# Fitting a minibinder to the ribonuclease P protein

The binder covered a surface rich in arginine and lysine, where helices, strands and loops also exposed patches of hydrophobic side chains. That surface belonged to the ribonuclease P protein component from Alphaproteobacteria. Every structure here was modeled, and every verdict on binding was a prediction rather than a measurement.

Target sequence: MTPPEAPADSVRAGSDQPRAGLSRLAALKSDQVLKNRADFLRAARGPRVVTPGFVLQIRARGDDAPLRVGFTCSKKVGNAVARNRAKRRLREIARLELPAHGAAGTDYVLIGRHQVTATRDFEQMRRDLRAALAPK

Starting minibinder, 68 residues: GYTYTILDEDEDSVTFALIEMEDGDPDYDDEGEARLSKEDAERAIALAEEGSDEAYAEIERIIKEAQQ

A model of the two together, with the target as the first chain:
């Protein structure tokens, strides 16, 4: 049960002290990054959006706690630089786009494909994510 | 341990990938990715949720057969 404190921090506008704003001030905190197998399993069961640069899984948790984000990427052949670049690019677009365009109470997983995630223009990758987060 | 992800789904098939859970960064091999029938995908998902080593060996067999 998420008593009033969760709704109070996520729905209260006009407060001097933005409790939900702690998430906004620290774009994505380490506790907002999914690491547990169970969380990835639950996200895998939910809806997904296929974009030109990656796949996005979206799981509404049904609460108003801060959003969380997880990352996975292909280990397929490419040098270590290409793999690290793909992962870094997914983390960067999430850091830049989710605070403003993601929804509270929601888990997101960005899934990189080695062929496209490492090579697509970075600003286009950002637009891919923003479009995937848009309603409908 | 392992988890899974779904990369795509259409009317007849599911593109399934098995993900190795390591410290820091879960990753998948394209050897662990396959387009499966809905029936095989449902079985692979159930096995991934069970999570035993034997279950993961069976998933790998399902994937390998589908990759032909």
């Amino acid at each position: 049960m998420t008593p009033p404190e969760a709704p109070a921090d996520s729905v209260r506008a006009g407060s001097d002290q933005p409790r939900a704003g702690l998430s906004r001030l620290a774009a994505l905190k380490s506790d907002q990054v999914l690491k547990n197998r169970a969380d990835f399993l639950r996200a895998a069961r939910g809806p997904r959006v296929v974009t030109p640069g990656f796949v996005l899984q979206i799981r509404a948790r049904g609460d108003d706690a801060p959003l969380r984000v997880g990352f996975t990427c292909s280990k397929k052949v490419g040098n270590a630089v290409a793999r690290n670049r793909a992962k870094r690019r997914l983390r960067e677009i999430a850091r830049l786009e989710l605070p403003a365009h993601g929804a509270a109470g929601t888990d997101y997983v960005l899934i990189g494909r080695h062929q496209v995630t490492a090579t697509r223009d970075f600003e286009q990758m950002r637009r891919d994510l923003r479009a995937a987060l848009a309603p409908k | 341990g392992y988890t899974y992800t779904i990369l795509d789904e259409d009317e007849d098939s599911v593109t399934f990938a098995l993900i190795e859970m390591e410290d820091g960064d879960p990753d998948y091999d394209d050897e662990g990715e396959a387009r499966l029938s809905k029936e095989d995908a449902e079985r692979a998902i159930a096995l991934a949720e069970e999570g035993s080593d034997e279950a993961y060996a069976e998933i790998e067999r399902i994937i390998k057969e589908a990759q032909q």

The binder's first strand lay across target Phe40, Leu41, Ala44 and Ile111. Its third strand ran beside target Thr72 through Lys75, forming backbone hydrogen bonds, while acidic side chains met the surrounding positive charges. Each trial mutated the incumbent, meaning the best design so far.

## The first and third strands

Trial 1 changed binder tyrosine 2 to leucine and isoleucine 6 to glutamate. If tested, this variant was expected to come out behind the incumbent. Tyr2 had made a backbone hydrogen bond to target Arg37, and Ile6 had both hydrogen-bonded to and rested against target Arg48. Glutamate might seem a natural partner for arginine, but the variant could not be placed reliably, so no such pairing was established.

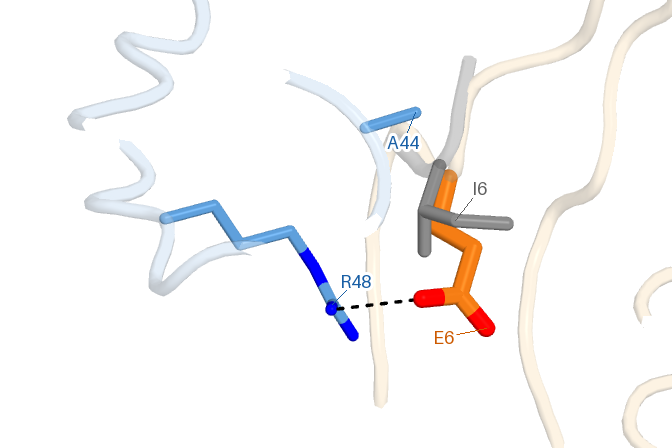
Isoleucine 6 to glutamate, with the old side chain gray, the new one orange, and target Ala44 and Arg48 blue. The close-ups each come from a single predicted structure, whose polar contacts are dashed; the text follows the consensus of the predictions, so the two can differ.

Trial 2 changed proline 26 to phenylalanine, aspartate 27 to tryptophan, tyrosine 28 to glutamate and glutamate 49 to glutamine. Relative to the incumbent, predicted binding deteriorated. The mutations removed charges that had paired with target Lys87 and Arg45, along with the ring lying against target Cys73 and Ser74. Any of these losses could have mattered, and the new binding geometry was uncertain.

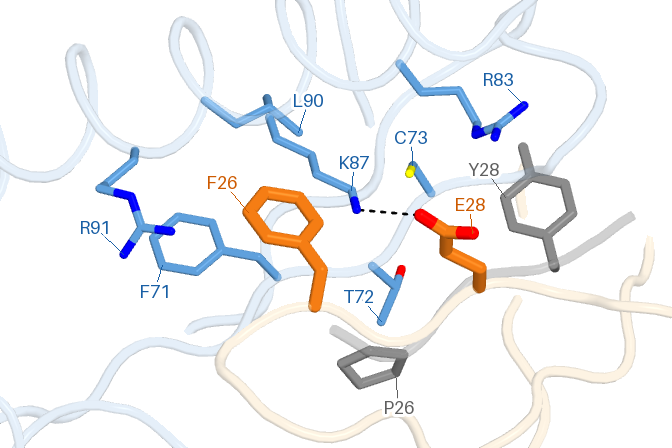
Tyrosine 28 to glutamate and proline 26 to phenylalanine, near target Thr72, Cys73, Arg83 and Lys87.

Trial 3 changed tyrosine 2 to isoleucine, threonine 5 to serine, leucine 18 to isoleucine and proline 26 to glycine. In this variant, the modeled hold on the target was weaker. Binder Thr5 had touched target Ile111, and Pro26 had touched target Phe40, whereas Leu18 had no lasting partner. Smaller side chains may have given up packing, though no dependable complex emerged to show it.

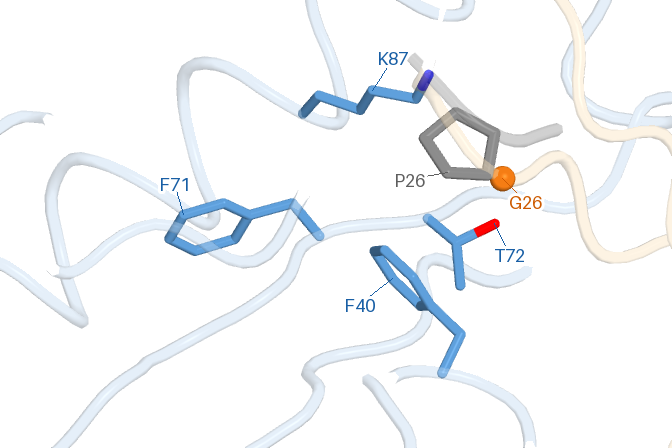
Proline 26 to glycine, with target Phe40, Phe71, Thr72 and Lys87.

Trial 4 changed tyrosine 2 to aspartate, tyrosine 4 to methionine, threonine 5 to histidine and alanine 48 to phenylalanine. Set against the incumbent, its predicted binding was judged worse. Binder Tyr4 had covered target Leu41 and Ala44, while Thr5 and Ala48 had hydrogen-bonded to target Gln57 and Arg37, respectively. Rings might have crowded those two small sites, but the variant's placement remained unresolved.

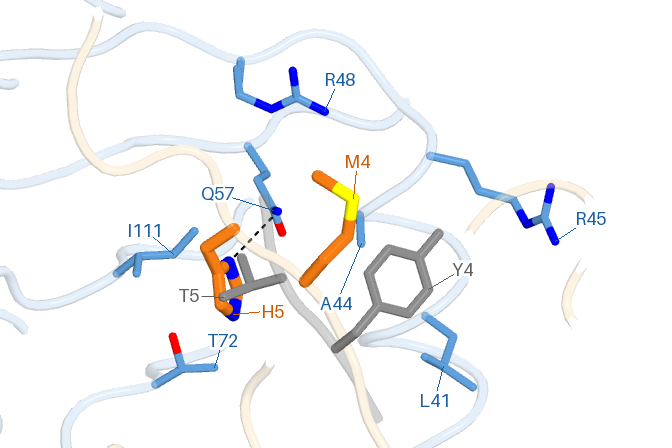
Threonine 5 to histidine and tyrosine 4 to methionine, near target Leu41, Ala44, Gln57 and Ile111.

Trial 5 changed threonine 3 to isoleucine and threonine 5 to valine. In a test, this variant would be expected to finish ahead of the incumbent, and both mutations were carried forward. Ile3 kept the packing against target Phe40 and Leu41 and also reached Arg37. Val5 stayed against target Ile111 but gave up the hydrogen bond to Gln57. Elsewhere, binder Asp29 gained a salt bridge to target Lys75, and binder Tyr28 lost its hydrogen bond to target Arg113.

Both replacements preserved threonine's branched shape, which suits a strand, while removing its hydroxyl. The pair probably matched this hydrophobic patch better, although neither could be credited alone.

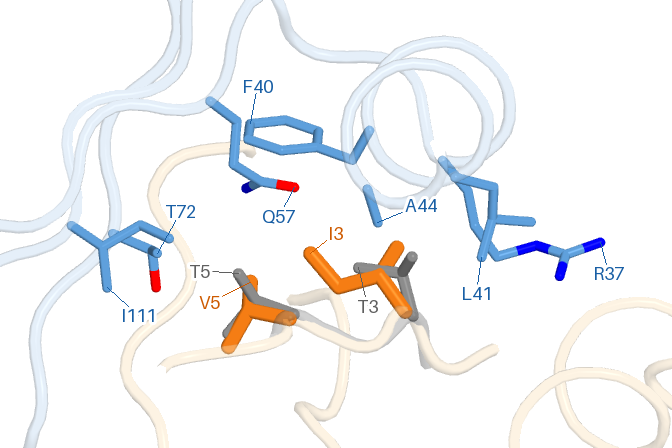
Threonine 3 to isoleucine and threonine 5 to valine, with target Arg37, Phe40, Leu41, Gln57 and Ile111.

## The charged rim and the strands beside it

Trial 6 changed threonine 15 to glutamine and aspartate 27 to tyrosine. Predicted binding persisted about unchanged, and the incumbent stayed. Position 15 lost only a glancing contact with target Arg113. Asp27 had formed salt bridges with target Arg83 and Lys87, and Tyr27 lay against those same residues. Packing along their long side chains may have offset the lost charge pairing.

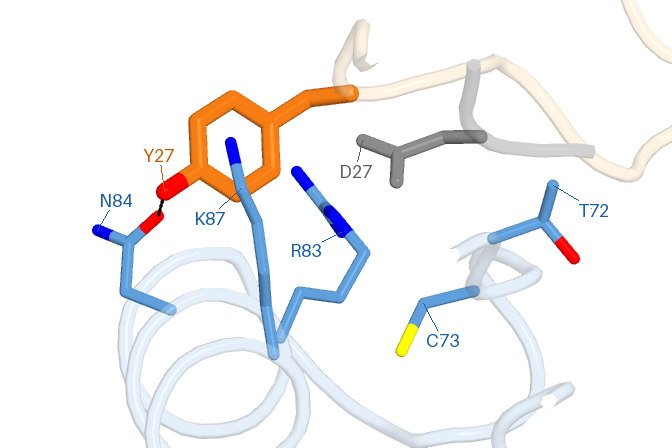
Aspartate 27 to tyrosine, beside target Arg83, Asn84 and Lys87.

Trial 7 changed leucine 7 to aspartate and aspartate 30 to alanine. The binder's computed hold was far weaker. Leu7 had nestled against target Ile111 and Arg113, and Asp30 against target Lys76. No trustworthy arrangement was found, but a carboxylate beside hydrophobic Ile111 was a plausible liability, because charged groups are costly to remove from water.

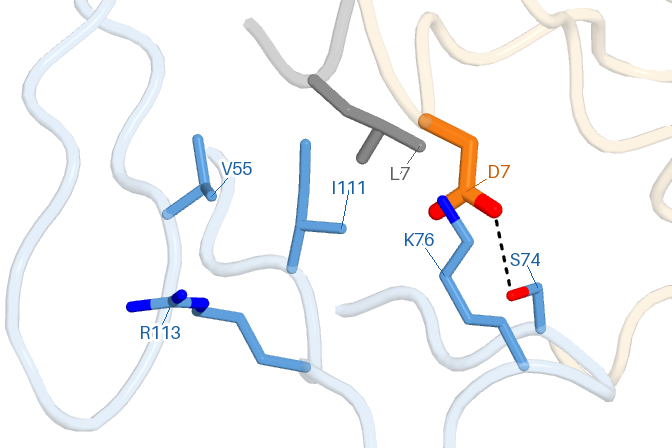
Leucine 7 to aspartate, with target Val55, Ile111 and Arg113.

Trial 8 changed glycine 1 to glutamate, methionine 21 to tyrosine, glutamate 33 to serine and glutamate 49 to aspartate. Its modeled binding was judged worse than the incumbent's. Glu1 gained a salt bridge to target Arg37, Tyr21 added a hydrogen bond to the backbone of target Lys35, and Asp49 still paired with target Arg45. However, Ser33 lost the bridges to target Lys76 and Arg113, and binder Asp29 lost its bridge to target Lys75. These losses may have outweighed the gains.

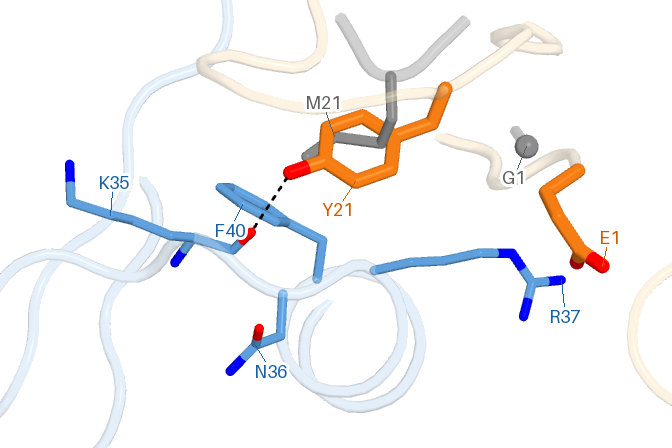
Methionine 21 to tyrosine and glycine 1 to glutamate, near target Lys35, Arg37 and Phe40.

Trial 9 changed tyrosine 4 to arginine, leucine 7 to alanine, aspartate 25 to histidine and aspartate 29 to proline. If tested, it was expected to fall far behind the incumbent. The aspartates had paired with target Arg91 and Lys75, while Tyr4 and Leu7 had supplied packing. Removing acids and adding arginine probably suited this positive surface poorly, though the model settled on no clear complex.

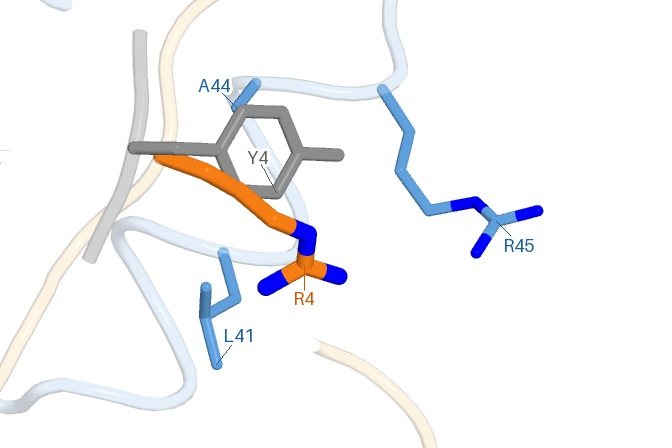
Tyrosine 4 to arginine, overlaid on the earlier design's pose, with target Leu41, Ala44 and Arg45.

Trial 10 changed glycine 1 to glutamate, tyrosine 4 to proline, isoleucine 6 to lysine and glutamate 49 to alanine. Relative to the incumbent, predicted binding deteriorated sharply. Ile6 had leaned on target Arg48, where lysine could be repelled, and alanine could not replace Glu49's salt bridge to target Arg45. Proline, lacking a backbone amide hydrogen, may also have disrupted the first strand. The new contacts could not be assigned.

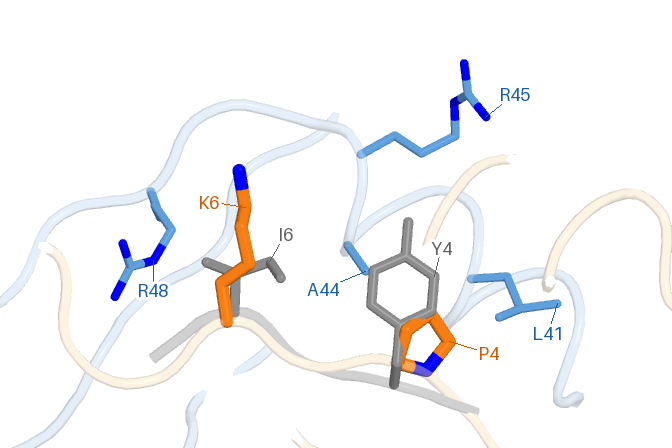
Isoleucine 6 to lysine and tyrosine 4 to proline, near target Leu41, Ala44, Arg45 and Arg48.

Trial 11 changed aspartate 8 to tyrosine and aspartate 29 to tyrosine. This variant's predicted hold was weaker. Asp8 had only grazed the target, and Tyr8 found no steady partner. Tyr29 still touched target Lys75 but could not form the salt bridge, and binder Asp25 lost its bridge to target Arg91. Here, aromatic packing apparently failed to make up for charge.

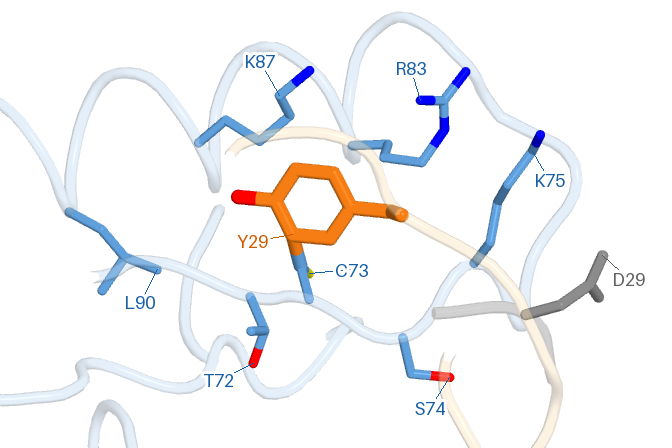
Aspartate 29 to tyrosine, with the old binder overlaid on the new pose, near target Ser74, Lys75 and Arg83.

## The first strand and the patch around target Ile111

Trial 12 changed valine 5 to threonine, leucine 7 to isoleucine, glycine 32 to serine and glutamate 33 to tyrosine. Compared with the incumbent, its computed binding was judged worse. Val5 and Leu7 had both contacted target Ile111, Glu33 had paired with target Lys76 and Arg113, and Gly32 had no stable contact. Without a reliable bound structure, altered packing and lost charge both remained possible causes.

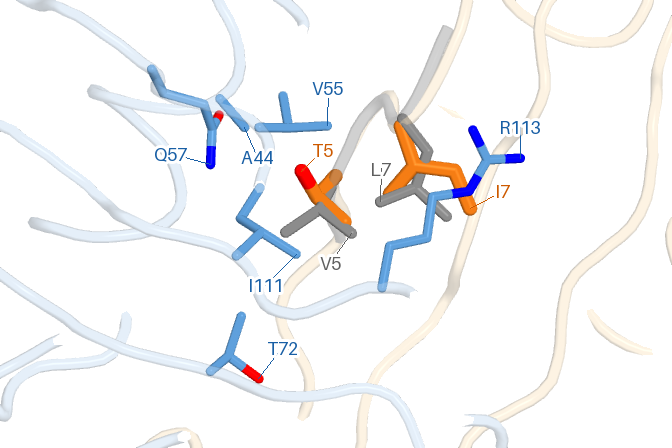
Leucine 7 to isoleucine and valine 5 to threonine, overlaid on the earlier pose, with target Val55, Gln57, Ile111 and Arg113.

Trial 13 changed leucine 7 to glutamate and proline 26 to glutamine. In a test, it would be expected to trail the incumbent by a wide margin. Leu7 had lain against target Ile111 and Arg113, and Pro26 against target Thr72, but their replacements could not be located with confidence. Together with trial 7, this suggested that position 7 favored a hydrophobic side chain despite the nearby arginine, although neither acid was tried alone.

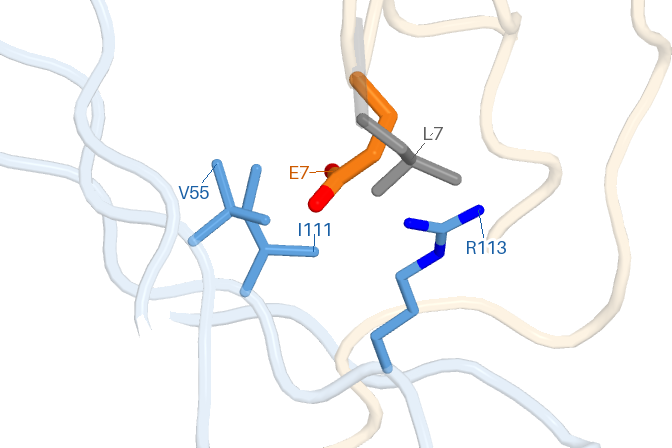
Leucine 7 to glutamate, overlaid on the earlier pose, beside target Val55, Ile111 and Arg113.

Trial 14 changed isoleucine 3 to threonine, valine 5 to threonine, aspartate 8 to glutamate and glutamate 33 to threonine. Modeled binding declined relative to the incumbent. Thr3 retained only target Leu41, and Thr5 traded packing against target Ile111 for the old hydrogen bond to Gln57. Glu8 picked up a salt bridge to target Arg113 as position 33 lost its bridges. As in trial 5, the result was consistent with a preference for nonpolar residues at positions 3 and 5.

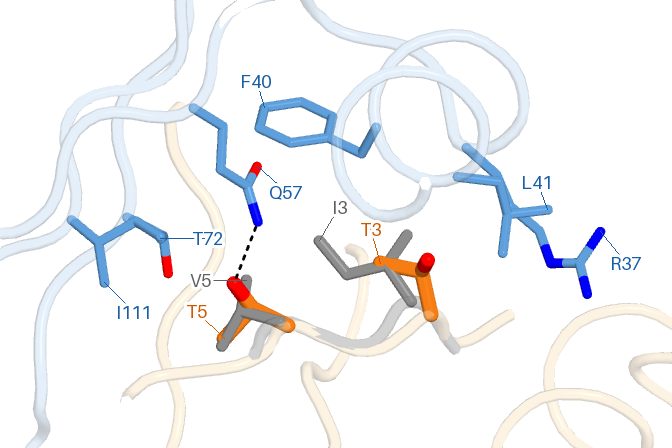
Isoleucine 3 to threonine and valine 5 to threonine, with target Phe40, Leu41, Gln57 and Ile111.

## The strand pairing along target Cys73

Trial 15 changed methionine 21 to leucine, aspartate 27 to glutamate, tyrosine 28 to phenylalanine and glycine 32 to asparagine. The binder's predicted hold was far stronger, and all four mutations passed into the new incumbent. Phe28 kept the backbone hydrogen bonds to target Cys73 and Lys75 and added packing against Ile111. The longer Glu27 preserved the salt bridges to target Arg83 and Lys87 while also touching Lys75.

Leu21 kept methionine's contacts with target Arg37 and Phe40, Asn32 had no lasting partner, and binder Ile19 came against target Thr72. Losing the hydroxyl may have let the ring at position 28 settle into a nonpolar site, but the gain belonged to the whole set.

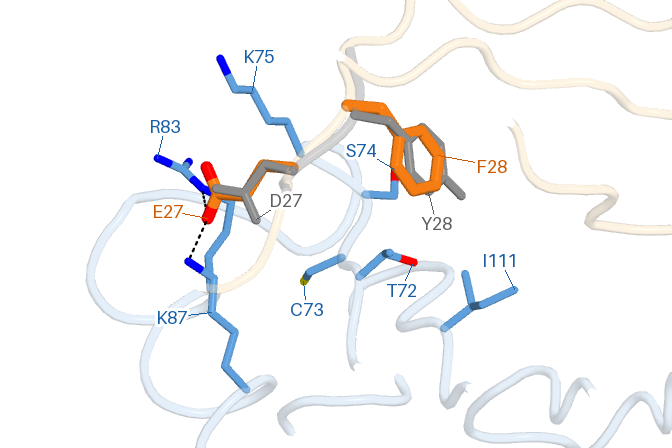
Tyrosine 28 to phenylalanine and aspartate 27 to glutamate, with target Cys73, Lys75, Arg83, Lys87 and Ile111.

Trial 16 changed isoleucine 3 to methionine and phenylalanine 28 to tyrosine. Against the incumbent, its predicted binding was judged far worse. Ile3 had fitted against target Arg37, Phe40 and Leu41, and Phe28 against target Cys73, Ser74 and Ile111. No convincing complex emerged. The restored hydroxyl may have hurt, but earlier designs had accommodated tyrosine, and the flexible, unbranched methionine could also have been responsible.

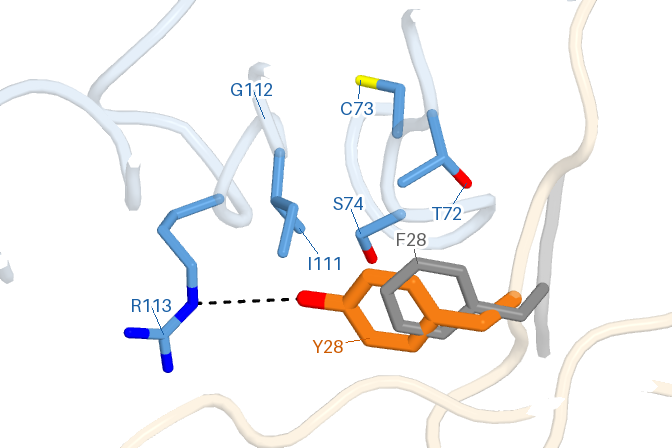
Phenylalanine 28 to tyrosine, near target Cys73, Ser74, Ile111, Gly112 and Arg113.

Trial 17 changed isoleucine 19 to alanine and proline 26 to alanine. If tested, it was expected to come out ahead of the incumbent, and both mutations were kept. Ala19 only brushed target Thr72, while Ala26 preserved proline's packing there and its backbone hydrogen bond with target Cys73. Binder Val5 and Phe28 now reached target Thr72, and binder Asp25 paired with target Lys87. Meanwhile, binder Glu27 and Asp29 lost packing against target Lys75, as did binder Asp30 against target Lys76. The smaller side chains may together have let their neighbors approach Thr72 more closely.

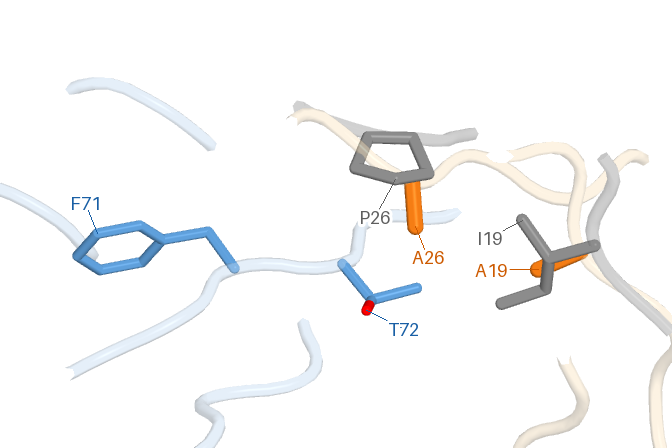
Proline 26 to alanine and isoleucine 19 to alanine, beside target Phe71 and Thr72.

## The whole interface

The design from trial 17 was the best overall, with a confidently modeled interface and predicted binding far better than at the start. It carried Ile3 and Val5 from trial 5; Leu21, Glu27, Phe28 and Asn32 from trial 15; and Ala19 and Ala26 from trial 17.

Final sequence: GYIYVILDEDEDSVTFALAELEDGDAEFDDENEARLSKEDAERAIALAEEGSDEAYAEIERIIKEAQQ

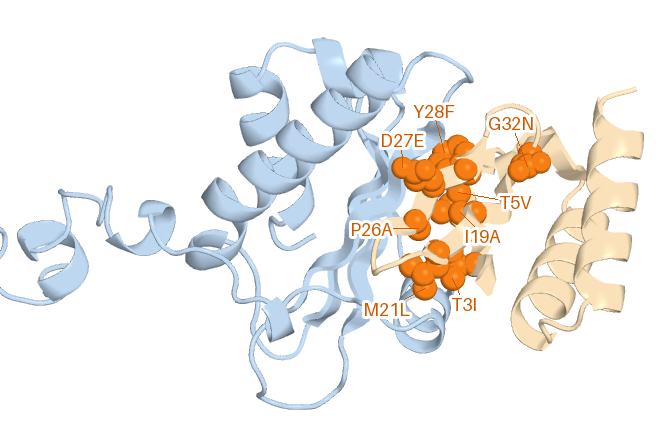
The final complex, with the target pale blue, the binder pale orange and side chains that differ from the start as orange spheres.

The predictions favored a hydrophobic center: binder Ile3, Tyr4 and Leu21 over the target helix bearing Phe40 and Leu41, binder Val5 and Phe28 against target Thr72 and Ile111, and binder Ile6 and Leu7 along target Arg48 and Arg113. They also favored alanines together at binder positions 19 and 26, with backbone pairing to target Cys73 and Lys75 preserved. Around that center they favored acids, with binder Glu9 facing target Arg48, Asp25 and Glu27 facing the target's Arg83 and Lys87 patch, Glu33 facing target Arg113, and Glu49 facing target Arg45.

Because mutations always came in groups, the cautions were inferences too. The predictions argued against charge at binder positions 6 and 7, polar residues at 3 and 5, proline in the first strand, and stripping away the acids that met the target's positive rim.